The target was an NlpC/P60 domain-containing protein from an unclassified Pseudomonas.

Target sequence: MTDLANYMRAPYVDGARGPLAFDCWGLCVAIRTGVFGLPLLPSLGSVGRNRLRDNTMAYRELKQGMKECSPEPGAIAAVFRGQLMAHVGVVVEIEGRLKVIDTNPGGVRVRTVRDFESDYPRVVYYK

Starting minibinder sequence: MSLREQLRAAMEELKRLSKKYPEIKLEIYEDGYGPNLIGPPNVKNPEVYKVLERIVELEAAIARQ

Modelled complex:
Amino acid sequence: MTDLANYMRAPYVDGARGPLAFDCWGLCVAIRTGVFGLPLLPSLGSVGRNRLRDNTMAYRELKQGMKECSPEPGAIAAVFRGQLMAHVGVVVEIEGRLKVIDTNPGGVRVRTVRDFESDYPRVVYYK
Amino acid sequence: MSLREQLRAAMEELKRLSKKYPEIKLEIYEDGYGPNLIGPPNVKNPEVYKVLERIVELEAAIARQ
Repeated sequence: MTDLANYMRAPYVDGARGPLAFDCWGLCVAIRTGVFGLPLLPSLGSVGRNRLRDNTMAYRELKQGMKECSPEPGAIAAVFRGQLMAHVGVVVEIEGRLKVIDTNPGGVRVRTVRDFESDYPRVVYYK
Repeated sequence: MSLREQLRAAMEELKRLSKKYPEIKLEIYEDGYGPNLIGPPNVKNPEVYKVLERIVELEAAIARQ
């Protein structure tokens, strides 16, 4: 049975789509479907994470296939700098609290929604 | 062999192993971006783990291009 603890231990590897390692988009796709049973998003695995095309393609998927929402379990937390989506995480519920799980170089972090929003300039949620 | 061809070959080996070890519950799928997989993060089978490690290395290499 899959649980968050195993995702939390996975190292960050740019371009990785799991299950042993993830980058930010890879983690979101894996948790969204594997934990929440939501429809599978495109992996974008053939395109590098740090290139503008990857952020634009991921942003397009959010805008076309999902609806903006309040932070709720299974929602993607999209971080924007201006019109550019710069980072992503997934909203989870842990011990009755809403948190965001995401990964960056340095590994997976889990923060309350409030703390996540205070660390980034603008966060929009999609489900 | 290109990196993408190597990745596809590793995914084919993983398909073979998933039939040999159905308890692992790996799902291999194609999308517009190539072969990918969904599965439990805590794989313990050493034969499968080795292939998954290679897949991570190939994914990283493709990302660097």

All structures and binding changes described here were predicted by computer rather than measured in the laboratory.

If the starting binder carried Glu27Ile, it was predicted to bind the target much more strongly. On the binder's first strand, the glutamate had made no lasting contact, whereas isoleucine grazed target Thr33. Elsewhere, binder Asn36 gained target Arg17 and binder Glu53 gained target Leu20, while binder Val56 lost target Ala21. Isoleucine suits strands and may have steadied this one. This became the best design so far.

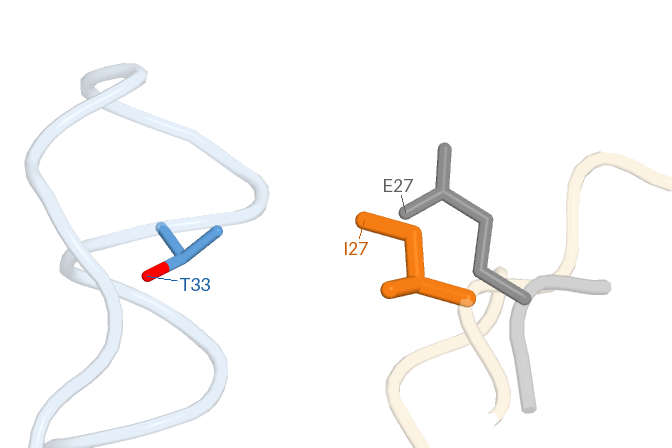
Glu27Ile beside target Thr33, with the old side chain in gray, the new one in orange and target residues in blue. Here and below, any dashes link polar atoms that lie close in one sampled model; only those that persist from model to model count as bonds in the text.

For predicted binding, Pro40Phe was highly detrimental. The binder's loop proline had only brushed target Pro19, yet with phenylalanine the binder could not be placed reliably. Proline restricts the backbone, so its value may have lain in shaping the loop. The swap was discarded.

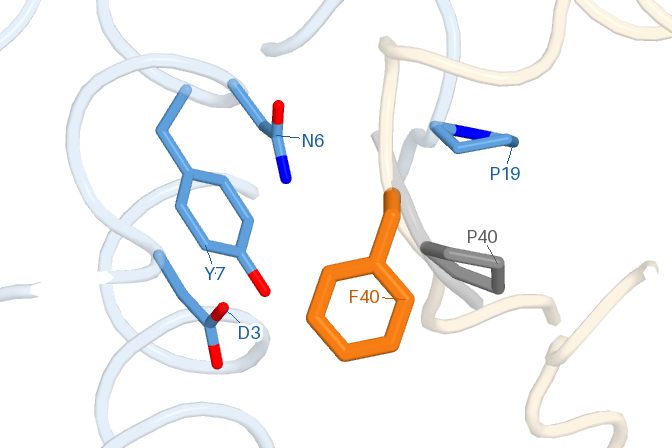
Pro40Phe with target Asp3, Asn6, Tyr7 and Pro19.

Under Glu59Gln, in the binder's second helix, the predicted affinity moved upward. Like the glutamate, glutamine rested against target Ala16 and hydrogen-bonded to the backbone of target Arg17. Binder Ile38 also gained target Ala30. A neutral amide is cheaper to shield from water than a carboxylate, which could explain the benefit. The swap was kept.

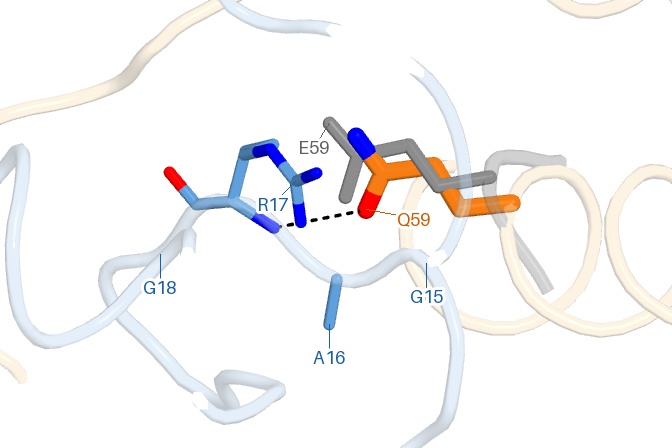
Glu59Gln with target Gly15, Ala16, Arg17 and Gly18.

If Tyr33Met was introduced, the binder was expected to bind less strongly than the best design so far. This loop tyrosine had lain against target Pro42, Leu44 and Met57, and methionine lost Pro42. A new hydrogen bond from binder Asn36 to the backbone of target Leu41 apparently did not compensate for the flat ring. Tyrosine stayed.

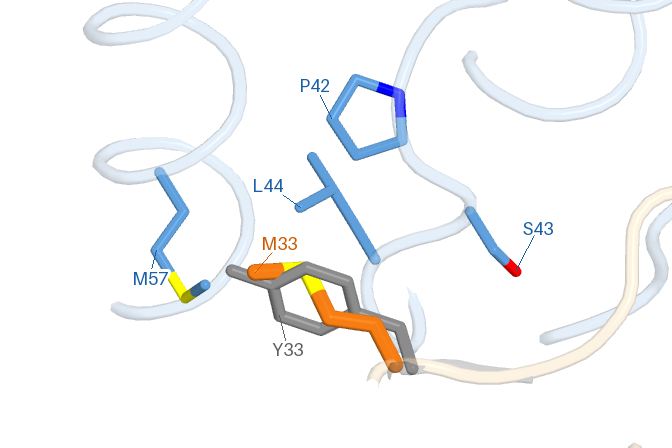
Tyr33Met with target Pro42, Ser43, Leu44 and Met57.

For predicted binding, Glu53Tyr together with Ala60Trp, both in the binder's second helix, was very harmful. Glu53 had nestled against target Leu20, which tyrosine only skimmed. Ala60 had lightly touched target Val13 and Asp14, while tryptophan pressed against Val13 alone. The bulky rings may have fitted poorly, but their effects could not be separated. Neither was kept.

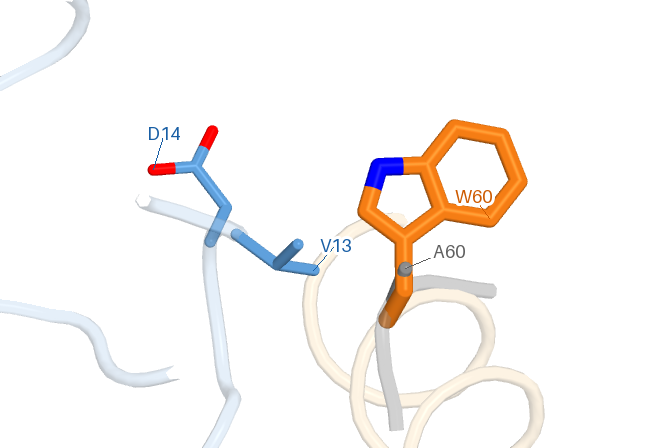
Ala60Trp with target Val13 and Asp14.

Under Gly39Ile combined with Glu53Tyr, the computed affinity moved downward. Isoleucine lost the loop glycine's faint contact with target Pro19, and tyrosine again only skimmed target Leu20. The binder shifted, bringing its Arg4 to target Ser46 and its Tyr29 to target Arg17. However, binder Asp31 lost its hydrogen bond to the backbone of target Ser43, and binder Tyr33 left target Pro42 and Leu44. Either swap could have been responsible, and both were dropped.

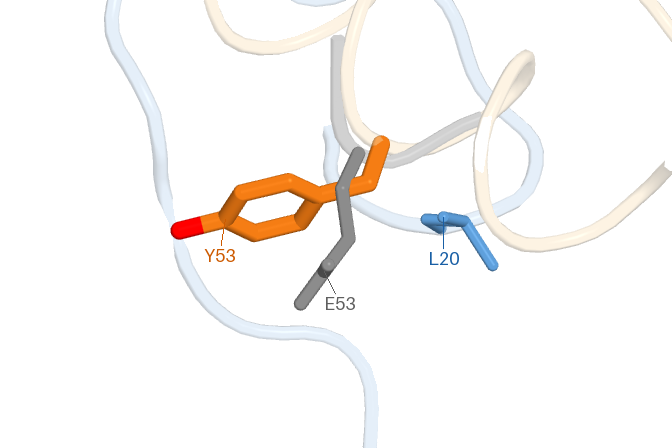
Glu53Tyr beside target Leu20.

If the binder carried Tyr33Val, it was predicted to bind far less strongly. Valine gave up the ring's contacts with target Pro42, Leu44 and Met57 and merely grazed target Ser43 and Gly45. It was probably too short to reach the hydrophobic patch that methionine had partly covered. Tyrosine was retained.

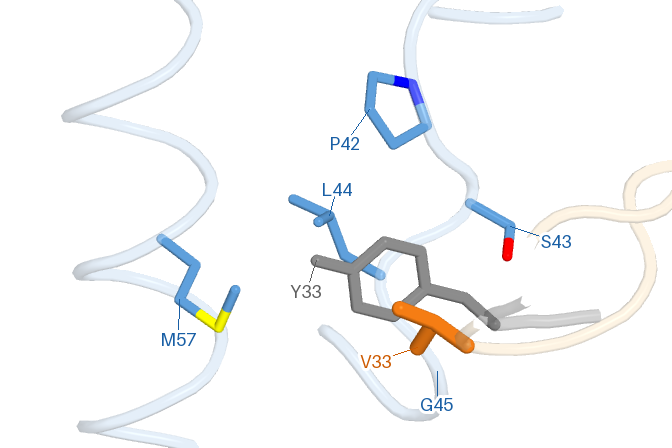
Tyr33Val with target Pro42, Ser43, Leu44, Gly45 and Met57.

For modelled binding, Leu52Phe was detrimental. Both side chains reached from the binder's second helix to target Pro19 and Leu20. Binder Tyr33 gained target Val47, but binder Gln59 lost target Ala16. The larger ring may have nudged the helix, although the contacts gave no clear explanation. Leucine stayed.

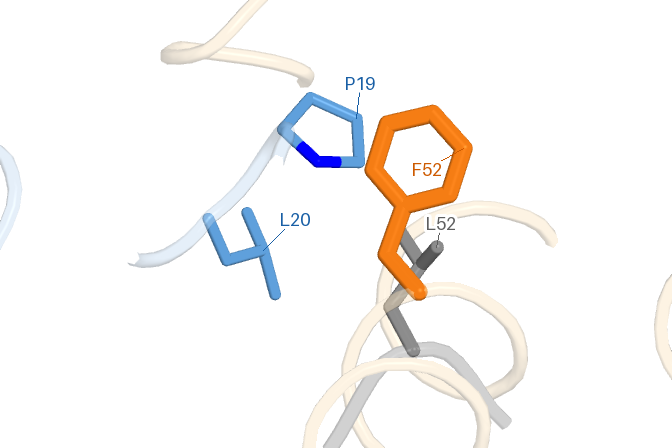
Leu52Phe against target Pro19 and Leu20.

Under Leu52Asp, the predicted affinity fell steeply. Aspartate kept target Pro19 but lost Leu20, while binder Pro41 picked up target Phe22. A short, charged side chain probably made a poor cover for this nonpolar surface, and the swap was rejected.

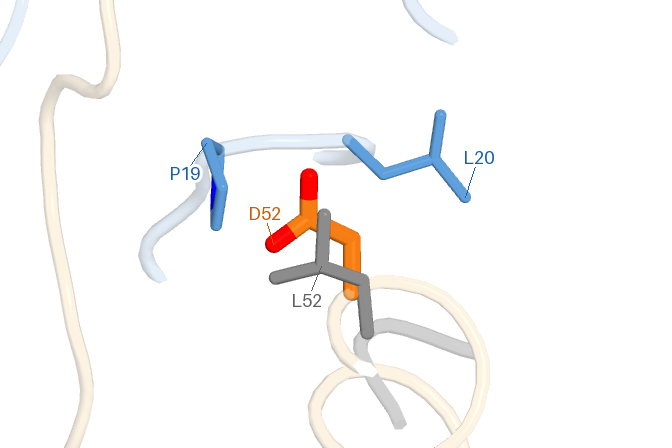
Leu52Asp with target Pro19 and Leu20.

If Asp31Arg and Tyr33Arg were made together, the binder was expected to bind much less strongly. On the binder's first strand, Asp31 had hydrogen-bonded to the backbone of target Ser43. Arg31 reached that backbone through its own main chain, bonded to the backbone of target Leu40 and leaned on target Pro42. Binder Arg33 kept target Leu44 but lost Pro42 and Met57. It formed a salt bridge with target Asp54, yet lay near the like charge of target Arg53. Repulsion and lost ring contacts may have outweighed the new bonds. Neither swap was carried forward.

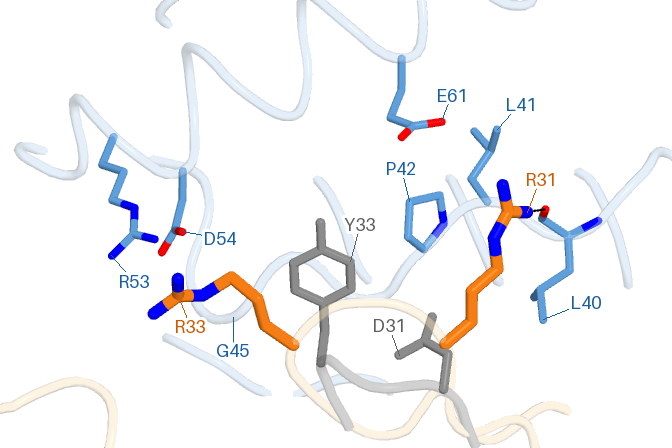
Tyr33Arg and Asp31Arg with target Leu40, Pro42, Arg53 and Asp54.

For predicted binding, Ile38Thr together with Tyr49Arg was beneficial. On the binder's second strand, Ile38 had sat against target Ala30, Thr33 and Leu40, whereas threonine only brushed target Arg17, Val29, Ala30 and Leu40. In the second helix, arginine loosened the tyrosine's contact with target Leu20. Binder Asn36 gained a hydrogen bond to the backbone of target Gly45 and binder Val43 met target Pro19, although binder Gln59 lost its bond to target Arg17. The binder may have settled better overall, but neither swap could be credited alone. This became the best design so far.

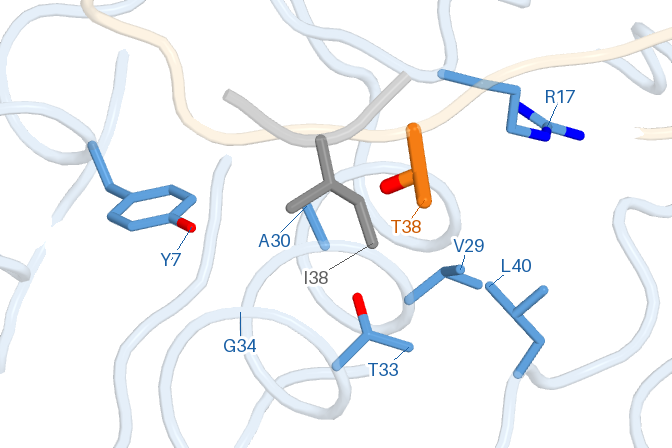
Ile38Thr with target Arg17, Val29, Ala30, Thr33 and Leu40.

Under Pro41Tyr combined with Val56Ile, the computed affinity dropped sharply. In the binder's loop, tyrosine kept the proline's contacts with target Asn6 and Tyr7 and added Pro19. In the second helix, isoleucine kept target Val13 and added Leu20 and Ala21. Yet the binder shifted, and its Arg4 reached target Gly45 and Ser46. Binder Leu26 left target Pro19, binder Tyr33 left target Pro42, and binder Asp31 lost its bond to the backbone of target Ser43. Added bulk seemed to have displaced established contacts, and the pair was discarded.

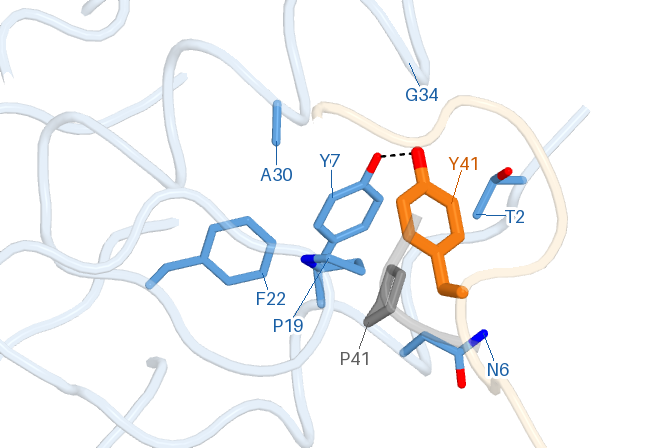
Pro41Tyr with target Asn6, Tyr7, Pro19 and Phe22.

If Asn36Gly was introduced, the binder was predicted to bind far less strongly. From the binder's second strand, asparagine had touched target Arg17 and Ser43 and hydrogen-bonded to the backbone of target Gly45. Glycine only grazed Arg17, although binder Ala63 drew closer to target Asp14. Removing the side chain probably cost a polar anchor and may have loosened the strand. Asparagine stayed.

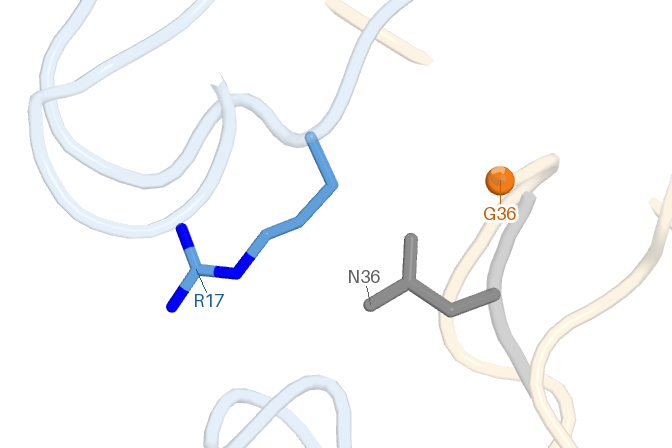
Asn36Gly with target Arg17, the old binder laid onto the new pose.

For modelled binding, Val56Gly together with Ala60Leu was strongly detrimental. In the binder's second helix, Val56 had rested on target Val13, and Ala60 had brushed target Val13 and Asp14. Neither replacement held a lasting contact. Binder Tyr33 and Pro41 found extra partners, but binder Asn36, Val43 and Glu53 lost hold of target Gly45, Pro19 and Leu20, respectively. Glycine may have weakened the helix, though leucine could also have contributed. Both swaps were dropped.

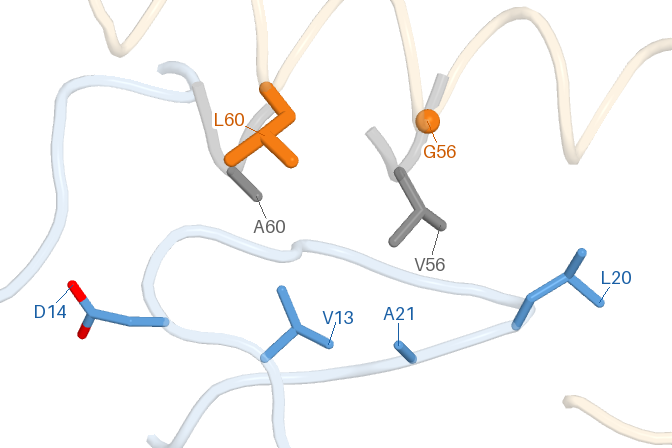
Val56Gly and Ala60Leu with target Val13, Asp14, Leu20 and Ala21.

Under Pro40Ile combined with Ala63Val, the predicted affinity moved far downward. The binder's loop proline had lightly touched target Tyr7 and Pro19, and Ala63, late in the second helix, had skimmed target Asp14, Gly15, Ser46 and Gly48. The new design had no trustworthy placement. This echoed Pro40Phe and suggested that the loop needed proline, without clearing the valine. Neither was kept.

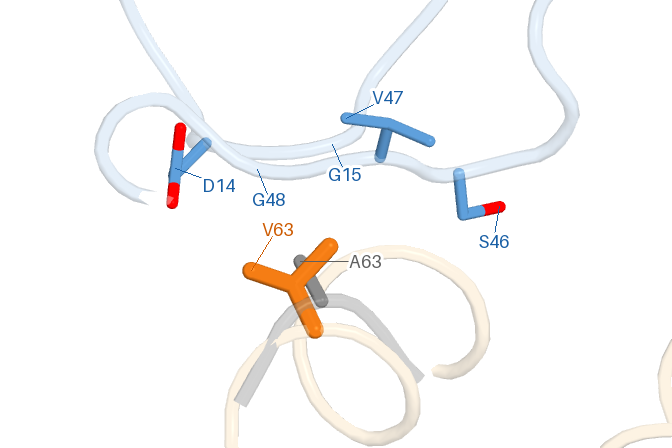
Ala63Val with target Asp14, Gly15, Ser46 and Gly48, the variant laid onto the earlier design's pose.

If the binder carried Tyr33Arg alone, it was expected to bind less strongly. In the best design so far, the tyrosine lay against target Pro42 and Leu44 and hydrogen-bonded to target Glu61. Arginine kept Leu44 and added Gly45 but lost Pro42 and Glu61. Binder Asn36 also lost its bond to target Gly45, while binder Ala63 approached target Asp14. Again, a flexible chain seemed a poor substitute for the ring, and tyrosine stayed.

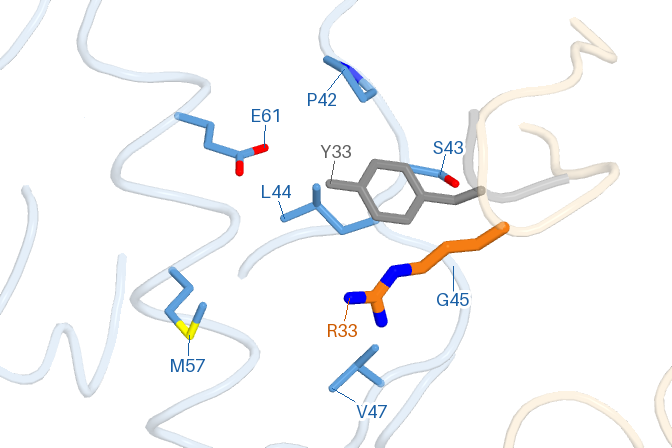
Tyr33Arg with target Pro42, Leu44, Gly45 and Glu61.

The best design overall carried Glu27Ile, Ile38Thr, Tyr49Arg and Glu59Gln. It had a confidently modelled interface and was predicted to bind much more strongly than the starting binder.

Final sequence: MSLREQLRAAMEELKRLSKKYPEIKLIIYEDGYGPNLTGPPNVKNPEVRKVLERIVELQAAIARQ

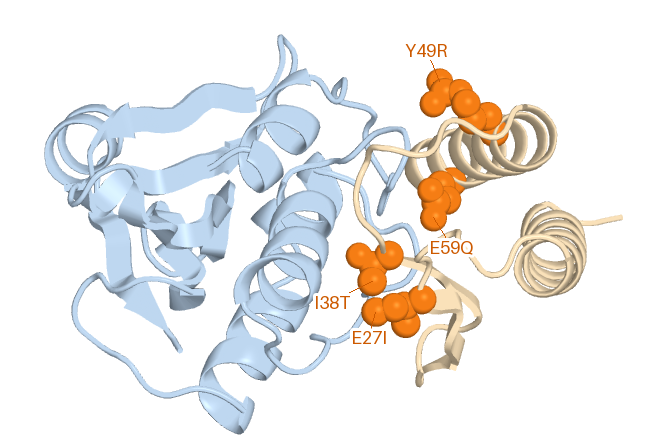
The whole final complex, with the target in pale blue, the binder in pale orange and the changed side chains as orange spheres.

The predictions favored a binder that engaged the target's loops around Pro19 and Ser43. Beside target Pro42 and Leu44, binder position 33 did best with tyrosine's ring, while binder Asp31 and Asn36 supplied short polar side chains for hydrogen bonds to target Ser43 and Gly45. Target Pro19 and Leu20 suited a medium-sized aliphatic residue at binder position 52, and binder Val56 and Pro41 covered target Val13 and Tyr7, respectively. The predictions also favored isoleucine at binder position 27, neutral glutamine at 59, and threonine at 38 together with arginine at 49. They weighed against replacing binder Pro40, stripping the side chain from position 36, putting a charge or a ring at 52, and adding bulk that won local contacts while shifting the binder as a whole.